The target was a bacterial protein annotated as pyrrolo-quinoline quinone.

Target sequence: MPRPKRTATSLPQRAEREPTATMNTTPPKPMQISDLIFIGIKGSVIALSRATGEQVWVTHLKGWDFVNLEVHDNKLYAMCHGEIFCLDPLTGDGLWHNPLRGFGTGLATLALAGAAPSGNAPALAEERHRAARAAASAA

Starting minibinder sequence: RRRLEIEYEIEPGDDDRPFRVRYRGARPAASLDGLARATFRLDRPLDEYSDEEQRQLYDAADRALKRDFPEFADSDDYVNRFRSR

Here is the predicted structure of the unmutated complex.
Amino acid sequence: MPRPKRTATSLPQRAEREPTATMNTTPPKPMQISDLIFIGIKGSVIALSRATGEQVWVTHLKGWDFVNLEVHDNKLYAMCHGEIFCLDPLTGDGLWHNPLRGFGTGLATLALAGAAPSGNAPALAEERHRAARAAASAA
Amino acid sequence: RRRLEIEYEIEPGDDDRPFRVRYRGARPAASLDGLARATFRLDRPLDEYSDEEQRQLYDAADRALKRDFPEFADSDDYVNRFRSR
Repeated sequence: MPRPKRTATSLPQRAEREPTATMNTTPPKPMQISDLIFIGIKGSVIALSRATGEQVWVTHLKGWDFVNLEVHDNKLYAMCHGEIFCLDPLTGDGLWHNPLRGFGTGLATLALAGAAPSGNAPALAEERHRAARAAASAA
Repeated sequence: RRRLEIEYEIEPGDDDRPFRVRYRGARPAASLDGLARATFRLDRPLDEYSDEEQRQLYDAADRALKRDFPEFADSDDYVNRFRSR
């Protein structure tokens, strides 16, 4: 008999597959930024519906790196691979980009006037790096 | 300069490359503002690719864009979308 079909063991990361999905026609109002959750992960930014957890958009920025992000004043600012991108939070489209040449590709923090800093993301990334080195040494 | 919308297809590779990236074309976006957007068409959903394959997809996409649009080699003024059928 054929072996079991390829079982997906990775967490699903949906590309924006269905632009005409009925989910976009369900809300009685236009989608607002407050209706979304934003996740920076593995070189990408993902927007999910707060209400359903369904993927609204995914934009890949660069590489496979940690993504540090802040949302403020209708803009999404994402640091990835030592560079900063500004995205439209509703669509994920790129508004502007600065490669920050000459400053390397290390982890960075963001601070915006009138917004709380994203304080623990670099620390969490550092913990994962330490854990990954420890695991590699034990193997 | 007008914002570009760029289209590619991702095809299976061979023994030397896991993927081939085929340029399909580029057009000016309806909006004049913002970064270029490159869309890479996959033959299966991105979540069906392993972590290593996804990393390889991103690397191949970046190389293809910089090959076809040398101005991106310095600026990286684009974002990517990966879509399946």

All structures here were computed, and every verdict on binding is a prediction from a modelled interface rather than a measurement.

## Mutant 1

F82V+R83Q was predicted to be unfavorable for binding compared with the starting design, which remained the current lead. On the binder's fourth strand, Phe82 had packed against the target's His60, while Val82 turned to the target's Val58, adding packing and a backbone hydrogen bond. Position 83 made no lasting contact either way. Binder Arg81 gained packing on target Thr59, but the hydrogen bonds from binder Ser75 to target His97 and binder Asn80 to the His60 side chain disappeared. The new contacts apparently did not repay the losses.

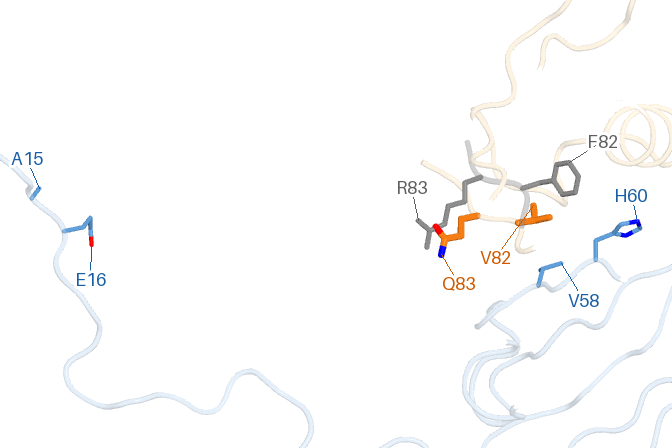
F82V+R83Q near target Val58 and His60, with old side chains in gray, new ones in orange and target residues in blue. The close-ups each come from a single predicted structure, whose polar contacts are dashed; the text follows the consensus of the predictions, so the two can differ.

## Mutant 2

Following D47P+R85V, the target was predicted to be bound far more weakly than by the current lead. Neither loop position held a steady contact with the target before or after. Binder Asn80 lost its side-chain hydrogen bond to target His60, but the contacts did not explain so large a drop.

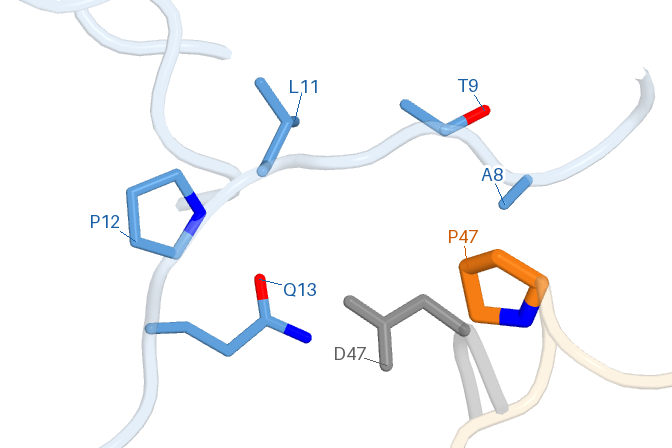
D47P with target Ala8, Thr9, Leu11, Pro12 and Gln13.

## Mutant 3

With D47V+D51Y, the binder was predicted to bind much more weakly than the current lead, and it could not be placed reliably on the target. Binder Asp47 had no regular partner, but Asp51, on the first helix, had formed a salt bridge with target Lys42 and packed against target Trp64. Tyrosine removes that charge and adds bulk, a plausible cause, although the swap at 47 may have contributed.

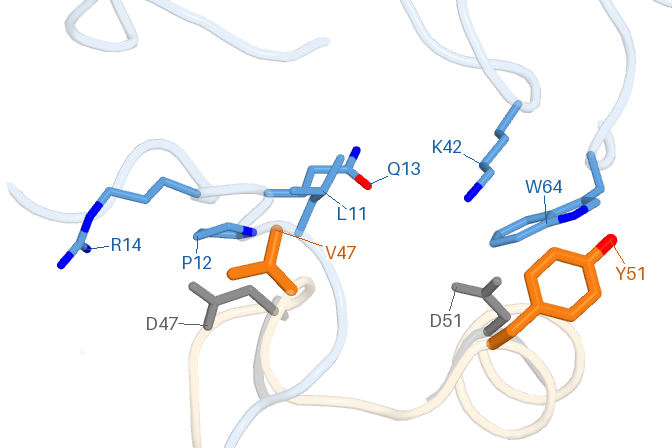
D47V+D51Y laid onto the earlier pose, with target residues including Lys42 and Trp64.

## Mutant 4

The D33E+D76G variant was a stronger predicted binder and became the current lead. Binder loop residue Asp76 had formed a salt bridge with target Lys62, but also sat close to the like charge of target Glu83. Glycine gave up both and kept the backbone hydrogen bond to target His97, while binder Val79 stopped packing on target Gly94. Relief of the repulsion, or a more flexible loop, may have outweighed the lost bridge. Position 33 made no steady contact, and its share was not isolated.

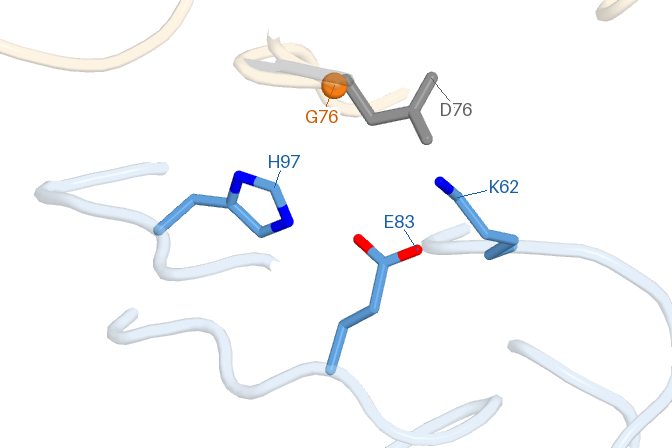
D76G with target Lys62, Glu83 and His97.

## Mutant 5

With N80L+R81N, predicted binding went down relative to the current lead. On the binder's fourth strand, Leu80 kept backbone pairing and packing with target His60 but lost the side-chain hydrogen bond. Binder Arg81 had hydrogen-bonded to the target's Thr59 and the backbone of Val58, Thr91 and Gly92, and formed a salt bridge with Asp93. The shorter, neutral asparagine only grazed Val58, which was probably the larger cost. Binder Asp51 also left target Trp64, and binder Ser75 lost its bond to target His97.

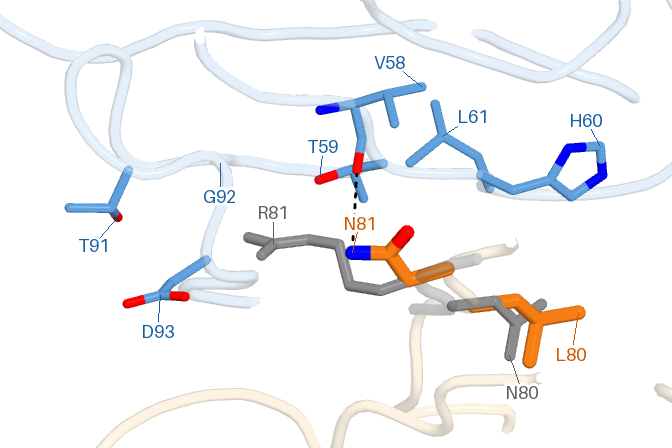
N80L+R81N with target residues including Val58, Thr59, His60, Thr91, Gly92 and Asp93.

## Mutant 6

Variant Y58E+R81H behaved in the model as a severely compromised binder beside the current lead, with no dependable bound position. Tyr58, on the binder's first helix, had packed against target His60 and Trp64, and glutamate put a charge where that ring had been. Histidine at binder position 81 lacks arginine's reach and reliable positive charge. Either swap could have undone the interface.

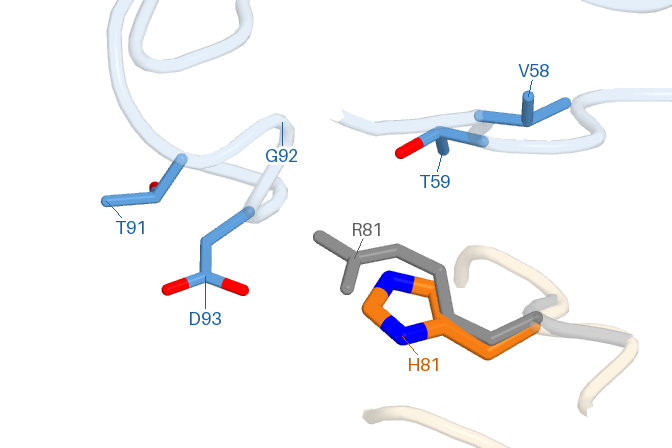
R81H laid onto the earlier pose, with target Val58, Thr59, Thr91, Gly92 and Asp93.

## Mutant 7

S75A+R81Q was predicted to be strongly unfavorable against the current lead. Binder Gln81 kept hydrogen bonds to the target's Thr59, Thr91 and Gly92, but lost the bond to Val58 and the salt bridge to Asp93. Binder Ala75 only brushed target His97, where serine had made a backbone hydrogen bond, and the binder's Asn80 side chain left target His60. New contacts from binder Leu46 and Phe82 to target Val58 did not compensate. Hydrogen bonding without charge may have been insufficient at 81.

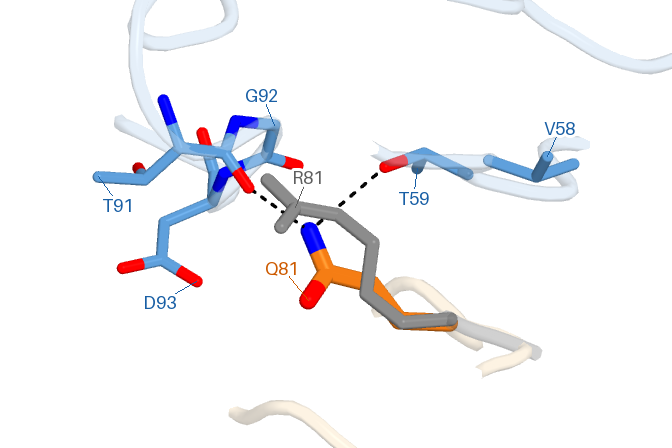
R81Q with target Val58, Thr59, Thr91, Gly92 and Asp93, the old binder laid onto the new pose.

## Mutant 8

After R55S+V79Q, the target was expected to be bound far less well than by the current lead, and the model gave no trustworthy arrangement. Binder Arg55 had lain against target Trp64, a contact serine is probably too short to make. Binder Val79, on the fourth strand, had packed on target Thr59 and Phe85, a largely nonpolar spot likely to suit a glutamine amide poorly. The two effects could not be separated.

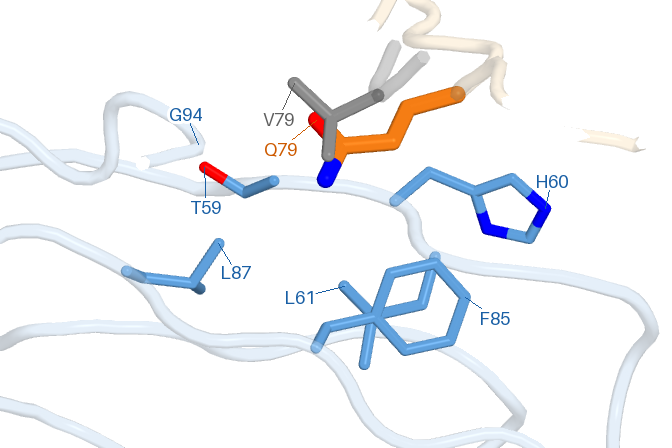
V79Q with target residues including Thr59, Phe85 and Leu87.

## Mutant 9

With A61G+N80A, the binder was predicted to bind more strongly, and it took over as the current lead. Binder Ala80 retained the backbone hydrogen bonding and packing with target His60, giving up only asparagine's side-chain bond. That bond was evidently dispensable, which suggested that strand pairing mattered more here. Binder position 61, in the first helix, had no steady target contact, and the contacts did not reveal which swap brought the gain.

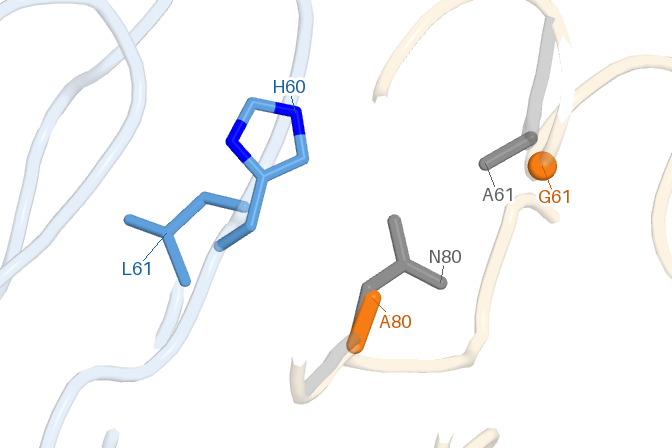
A61G+N80A with target His60 and Leu61.

## Mutant 10

The G25S+L46F variant was a much weaker predicted binder than the current lead. Neither position, in the binder's second strand and a loop respectively, engaged the target consistently before or after. The only contact change was added packing of binder Leu35 on target Phe85, which left the drop unexplained.

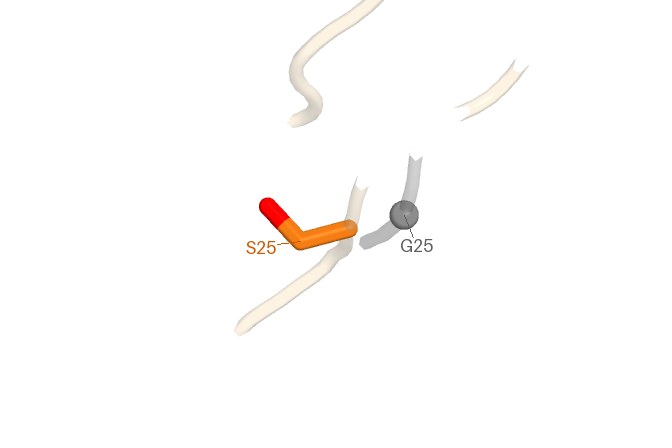
G25S, with no target residue close enough to be drawn.

## Mutant 11

With R3A+R37L+A80L+R81F, predicted binding fell far below that of the current lead, and no reliable complex emerged. The binder's Arg3, Arg37 and Arg81 had each formed a salt bridge with target Asp93, so these swaps stripped that carboxylate of its partners. Phenylalanine also could not supply the side-chain hydrogen bonds of Arg81, and leucine added bulk beside target His60. Losing the polar network was the likeliest cause, though no single swap could be blamed.

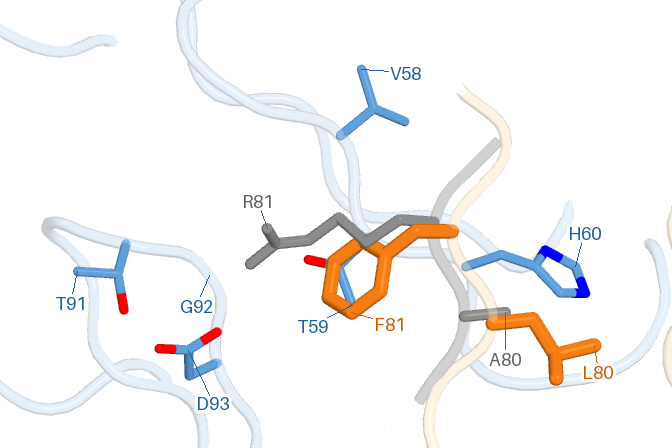
A80L+R81F laid onto the earlier pose, with target residues including Thr59, His60 and Asp93.

## Mutant 12

Variant F19Y+Y58V was modelled as a poorer binder than the current lead. Binder position 19, in the second strand, made no lasting target contact. Binder Val58 still packed on target His60 and Trp64, but binder Asp51 no longer rested on Trp64. A small branched side chain probably covered these rings less well than tyrosine, and valine also tends to suit helices poorly.

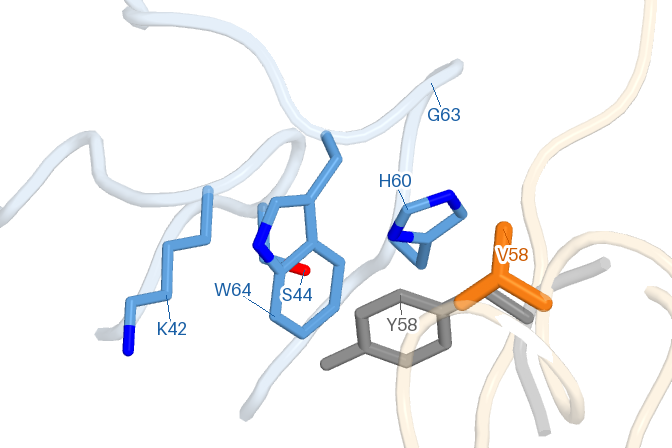
Y58V with target Lys42, Ser44, His60, Gly63 and Trp64.

## Mutant 13

D16A+E48A+E52D+F72L was predicted to be favorable, and this mutant replaced the current lead. Positions 16 and 48 lay in binder loops, and 52 and 72 in its helices. None had a steady target contact before or after. Removing two negative charges or altering the binder's own packing might have helped, but the contacts offered no explanation.

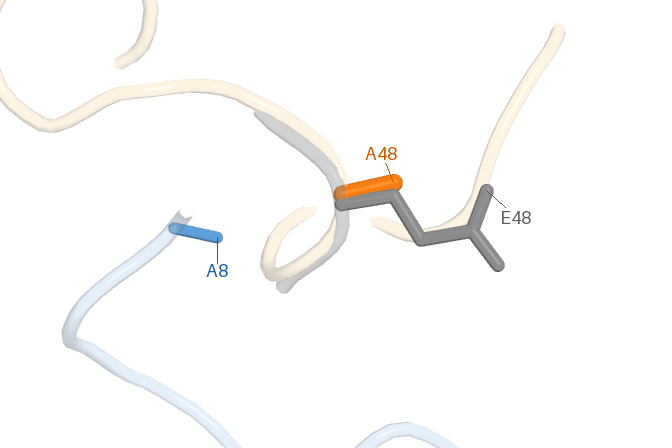
E48A near target Ala8, the old binder laid onto the new pose.

## Mutant 14

Following D62E+D74A, the target was predicted to be bound about as well as by the current lead, which was retained. Binder position 62 had no regular target partner. Position 74, in the binder's second helix, hydrogen-bonded to target Arg101 through its backbone, and alanine did so just as aspartate had. The carboxylate therefore seemed to add little.

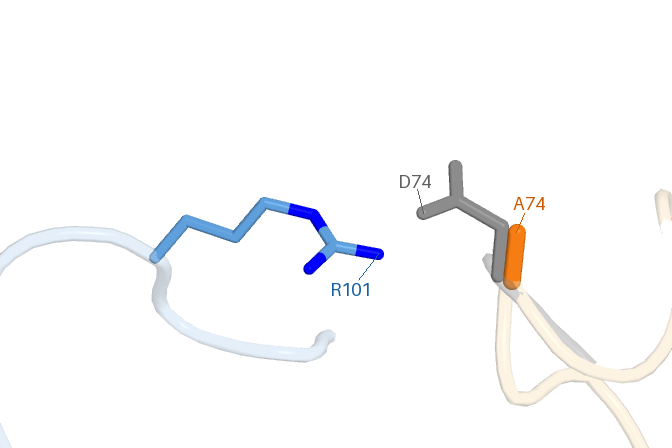
D74A with target Arg101.

## Mutant 15

With Q54N+Y58F+D77P+F82E, the binder was predicted to bind far more weakly than the current lead, and its position on the target became uncertain. Binder Gln54 had packed on target Trp64, Tyr58 on target Trp64 and His60, and Phe82 on His60, while binder Asp77 had hydrogen-bonded to target His97. Proline constrains a loop and lacks that polar side chain, and glutamate replaces a ring with a charge. With so much changed together, even the mild Y58F could not be judged alone.

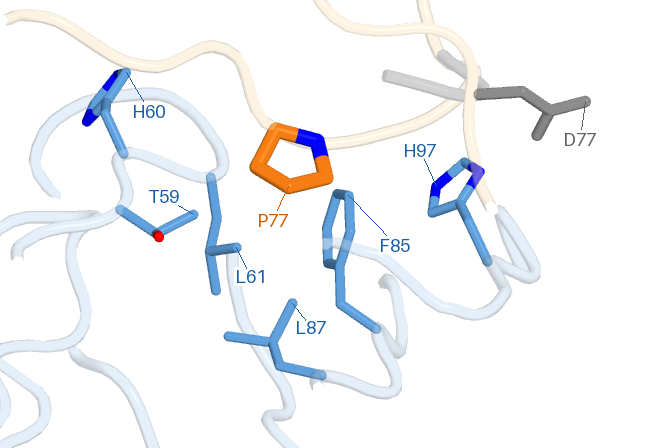
D77P laid onto the earlier pose, with target residues including His60, Phe85 and His97.

## Mutant 16

The Y58V+D74A variant was a weaker predicted binder than the current lead. Binder Ala74 kept its backbone bond to target Arg101, and binder Val58 still touched target His60 and Trp64. However, the binder shifted, and its Asp51 again lost contact with Trp64. Since D74A had been tolerated in mutant 14 and the same loss accompanied Y58V in mutant 12, valine was the probable cause.

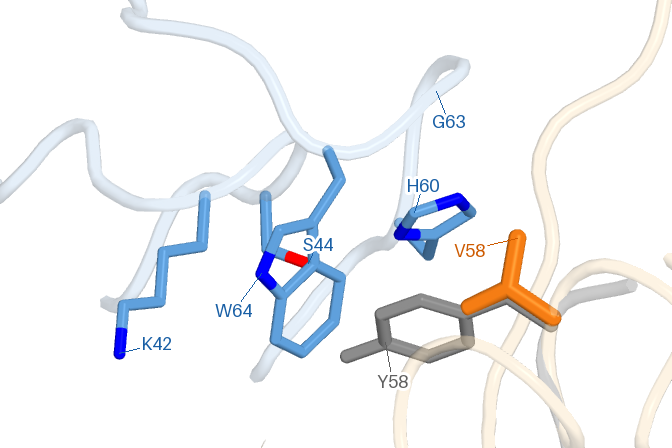
Y58V with target residues including Lys42, His60 and Trp64.

## Mutant 17

With D51N+Q54R+R55K+V79I, predicted binding declined from that of the current lead. All three new residues on the binder's helix still packed on target Trp64, but neutral Asn51 lost the salt bridge to target Lys42, and Arg54 added positive charge to the same face. Binder Ile79 kept target Thr59 but lost Phe85. Even fairly conservative swaps thus appeared to disturb charge pairing and fit, though their separate costs were unknown.

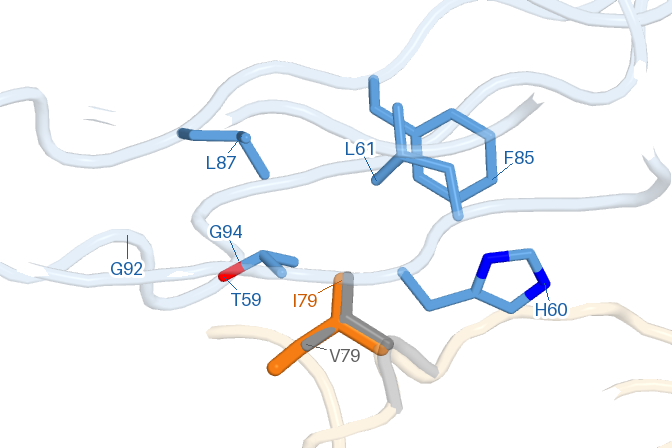
V79I with target residues including Thr59, Phe85 and Leu87.

## Mutant 18

Variant G34T+D74W behaved in the prediction as a badly compromised binder relative to the current lead. Binder Thr34, like the loop glycine before it, only skimmed target Gly94 and Leu95, and binder Trp74 kept the backbone bond to target Arg101. Yet the binder moved, and its Arg81 lost the hydrogen bond to target Thr59. Tryptophan's bulk or the loss of glycine's flexibility may have displaced it.

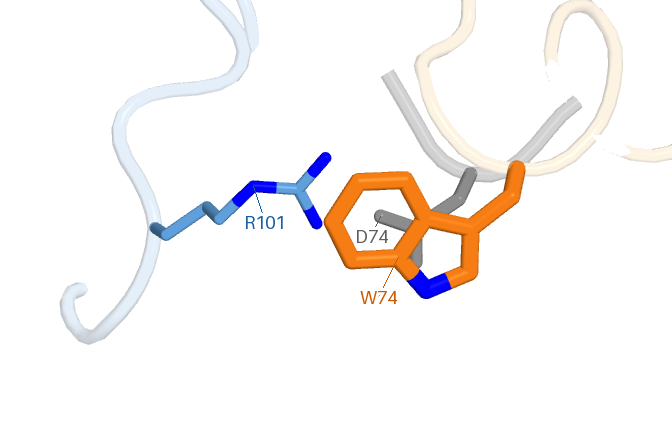
D74W with target Arg101.

## Mutant 19

R55N+F82Q was predicted to be highly unfavorable compared with the current lead. Binder Asn55 still packed on target Trp64, but binder Gln82 did not hold the contact phenylalanine had made with target His60. The binder shifted, its Asp51 and Gln54 left Trp64, and its Val79 traded target Phe85 for Gly94. Shortening one side chain and removing the other's ring probably loosened both helix and strand.

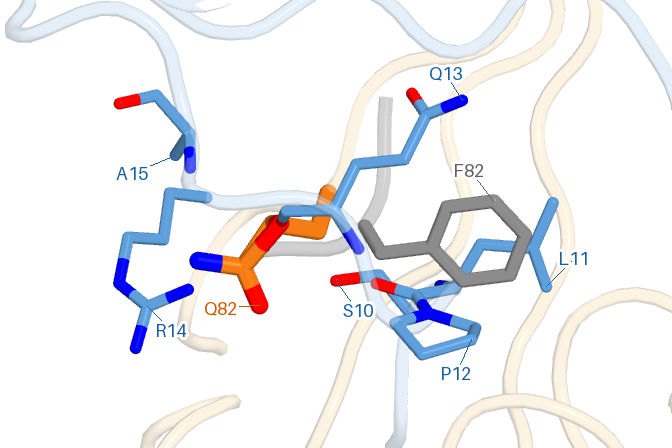
F82Q near target Ser10 through Ala15, the old binder laid onto the new pose.

## What the predictions favor

The best design was mutant 13, which carried D16A+D33E+E48A+E52D+A61G+F72L+D76G+N80A. It was predicted to bind far better than the starting design, with a confidently modelled interface.

Final sequence: RRRLEIEYEIEPGDDARPFRVRYRGARPAASLEGLARATFRLDRPLDAYSDDEQRQLYDAGDRALKRDFPELADSGDYVARFRSR

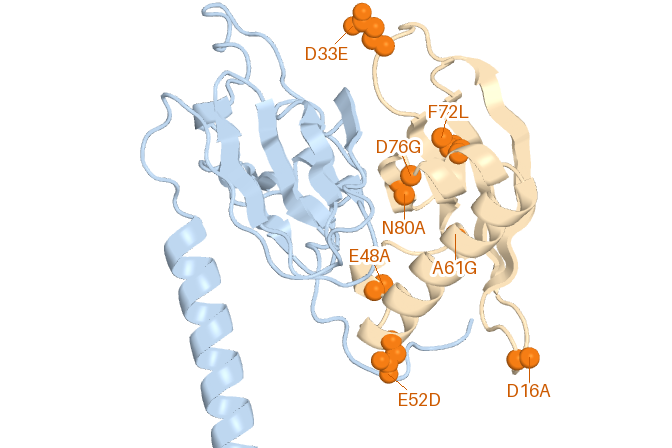
The final complex, with the target in pale blue, the binder in pale orange and side chains that differ from the start as orange spheres.

The predictions favored a binder strand paired with the target's backbone at His60. Along that strand, they favored a compact valine at 79 against target Thr59 and Phe85, alanine at 80, and phenylalanine at 82 against His60. Arginine at 81 supplied the reach, hydrogen bonds and charge to engage the target's Val58, Thr59, Thr91, Gly92 and Asp93, with binder Arg37 also pairing with Asp93. Every mutant that replaced Val79, Arg81 or Phe82 fared worse, although each carried other swaps too.

On the first helix, the predictions favored tyrosine at 58 against target His60 and Trp64, the long side chains of Gln54 and Arg55 on Trp64, and an acid at 51 for target Lys42. Binder Leu35, never varied, bonded to the backbone of target Gly94 and packed on Trp96 and His97. Binder positions 74 and 76 held target Arg101 and His97 through backbone bonds, so small side chains sufficed there, while binder Asp77 added a hydrogen bond to His97.

The predictions argued against removing the positive charges around target Asp93, shrinking the rings that meet target His60 and Trp64, or putting a polar residue against target Phe85. More tentatively, they disfavored an acid close to target Glu83, bulk at binder positions 34, 74 and 80, and replacing binder Asp47. Swaps with no steady target contact accompanied both gains and large losses, so such positions could not be assumed free to change.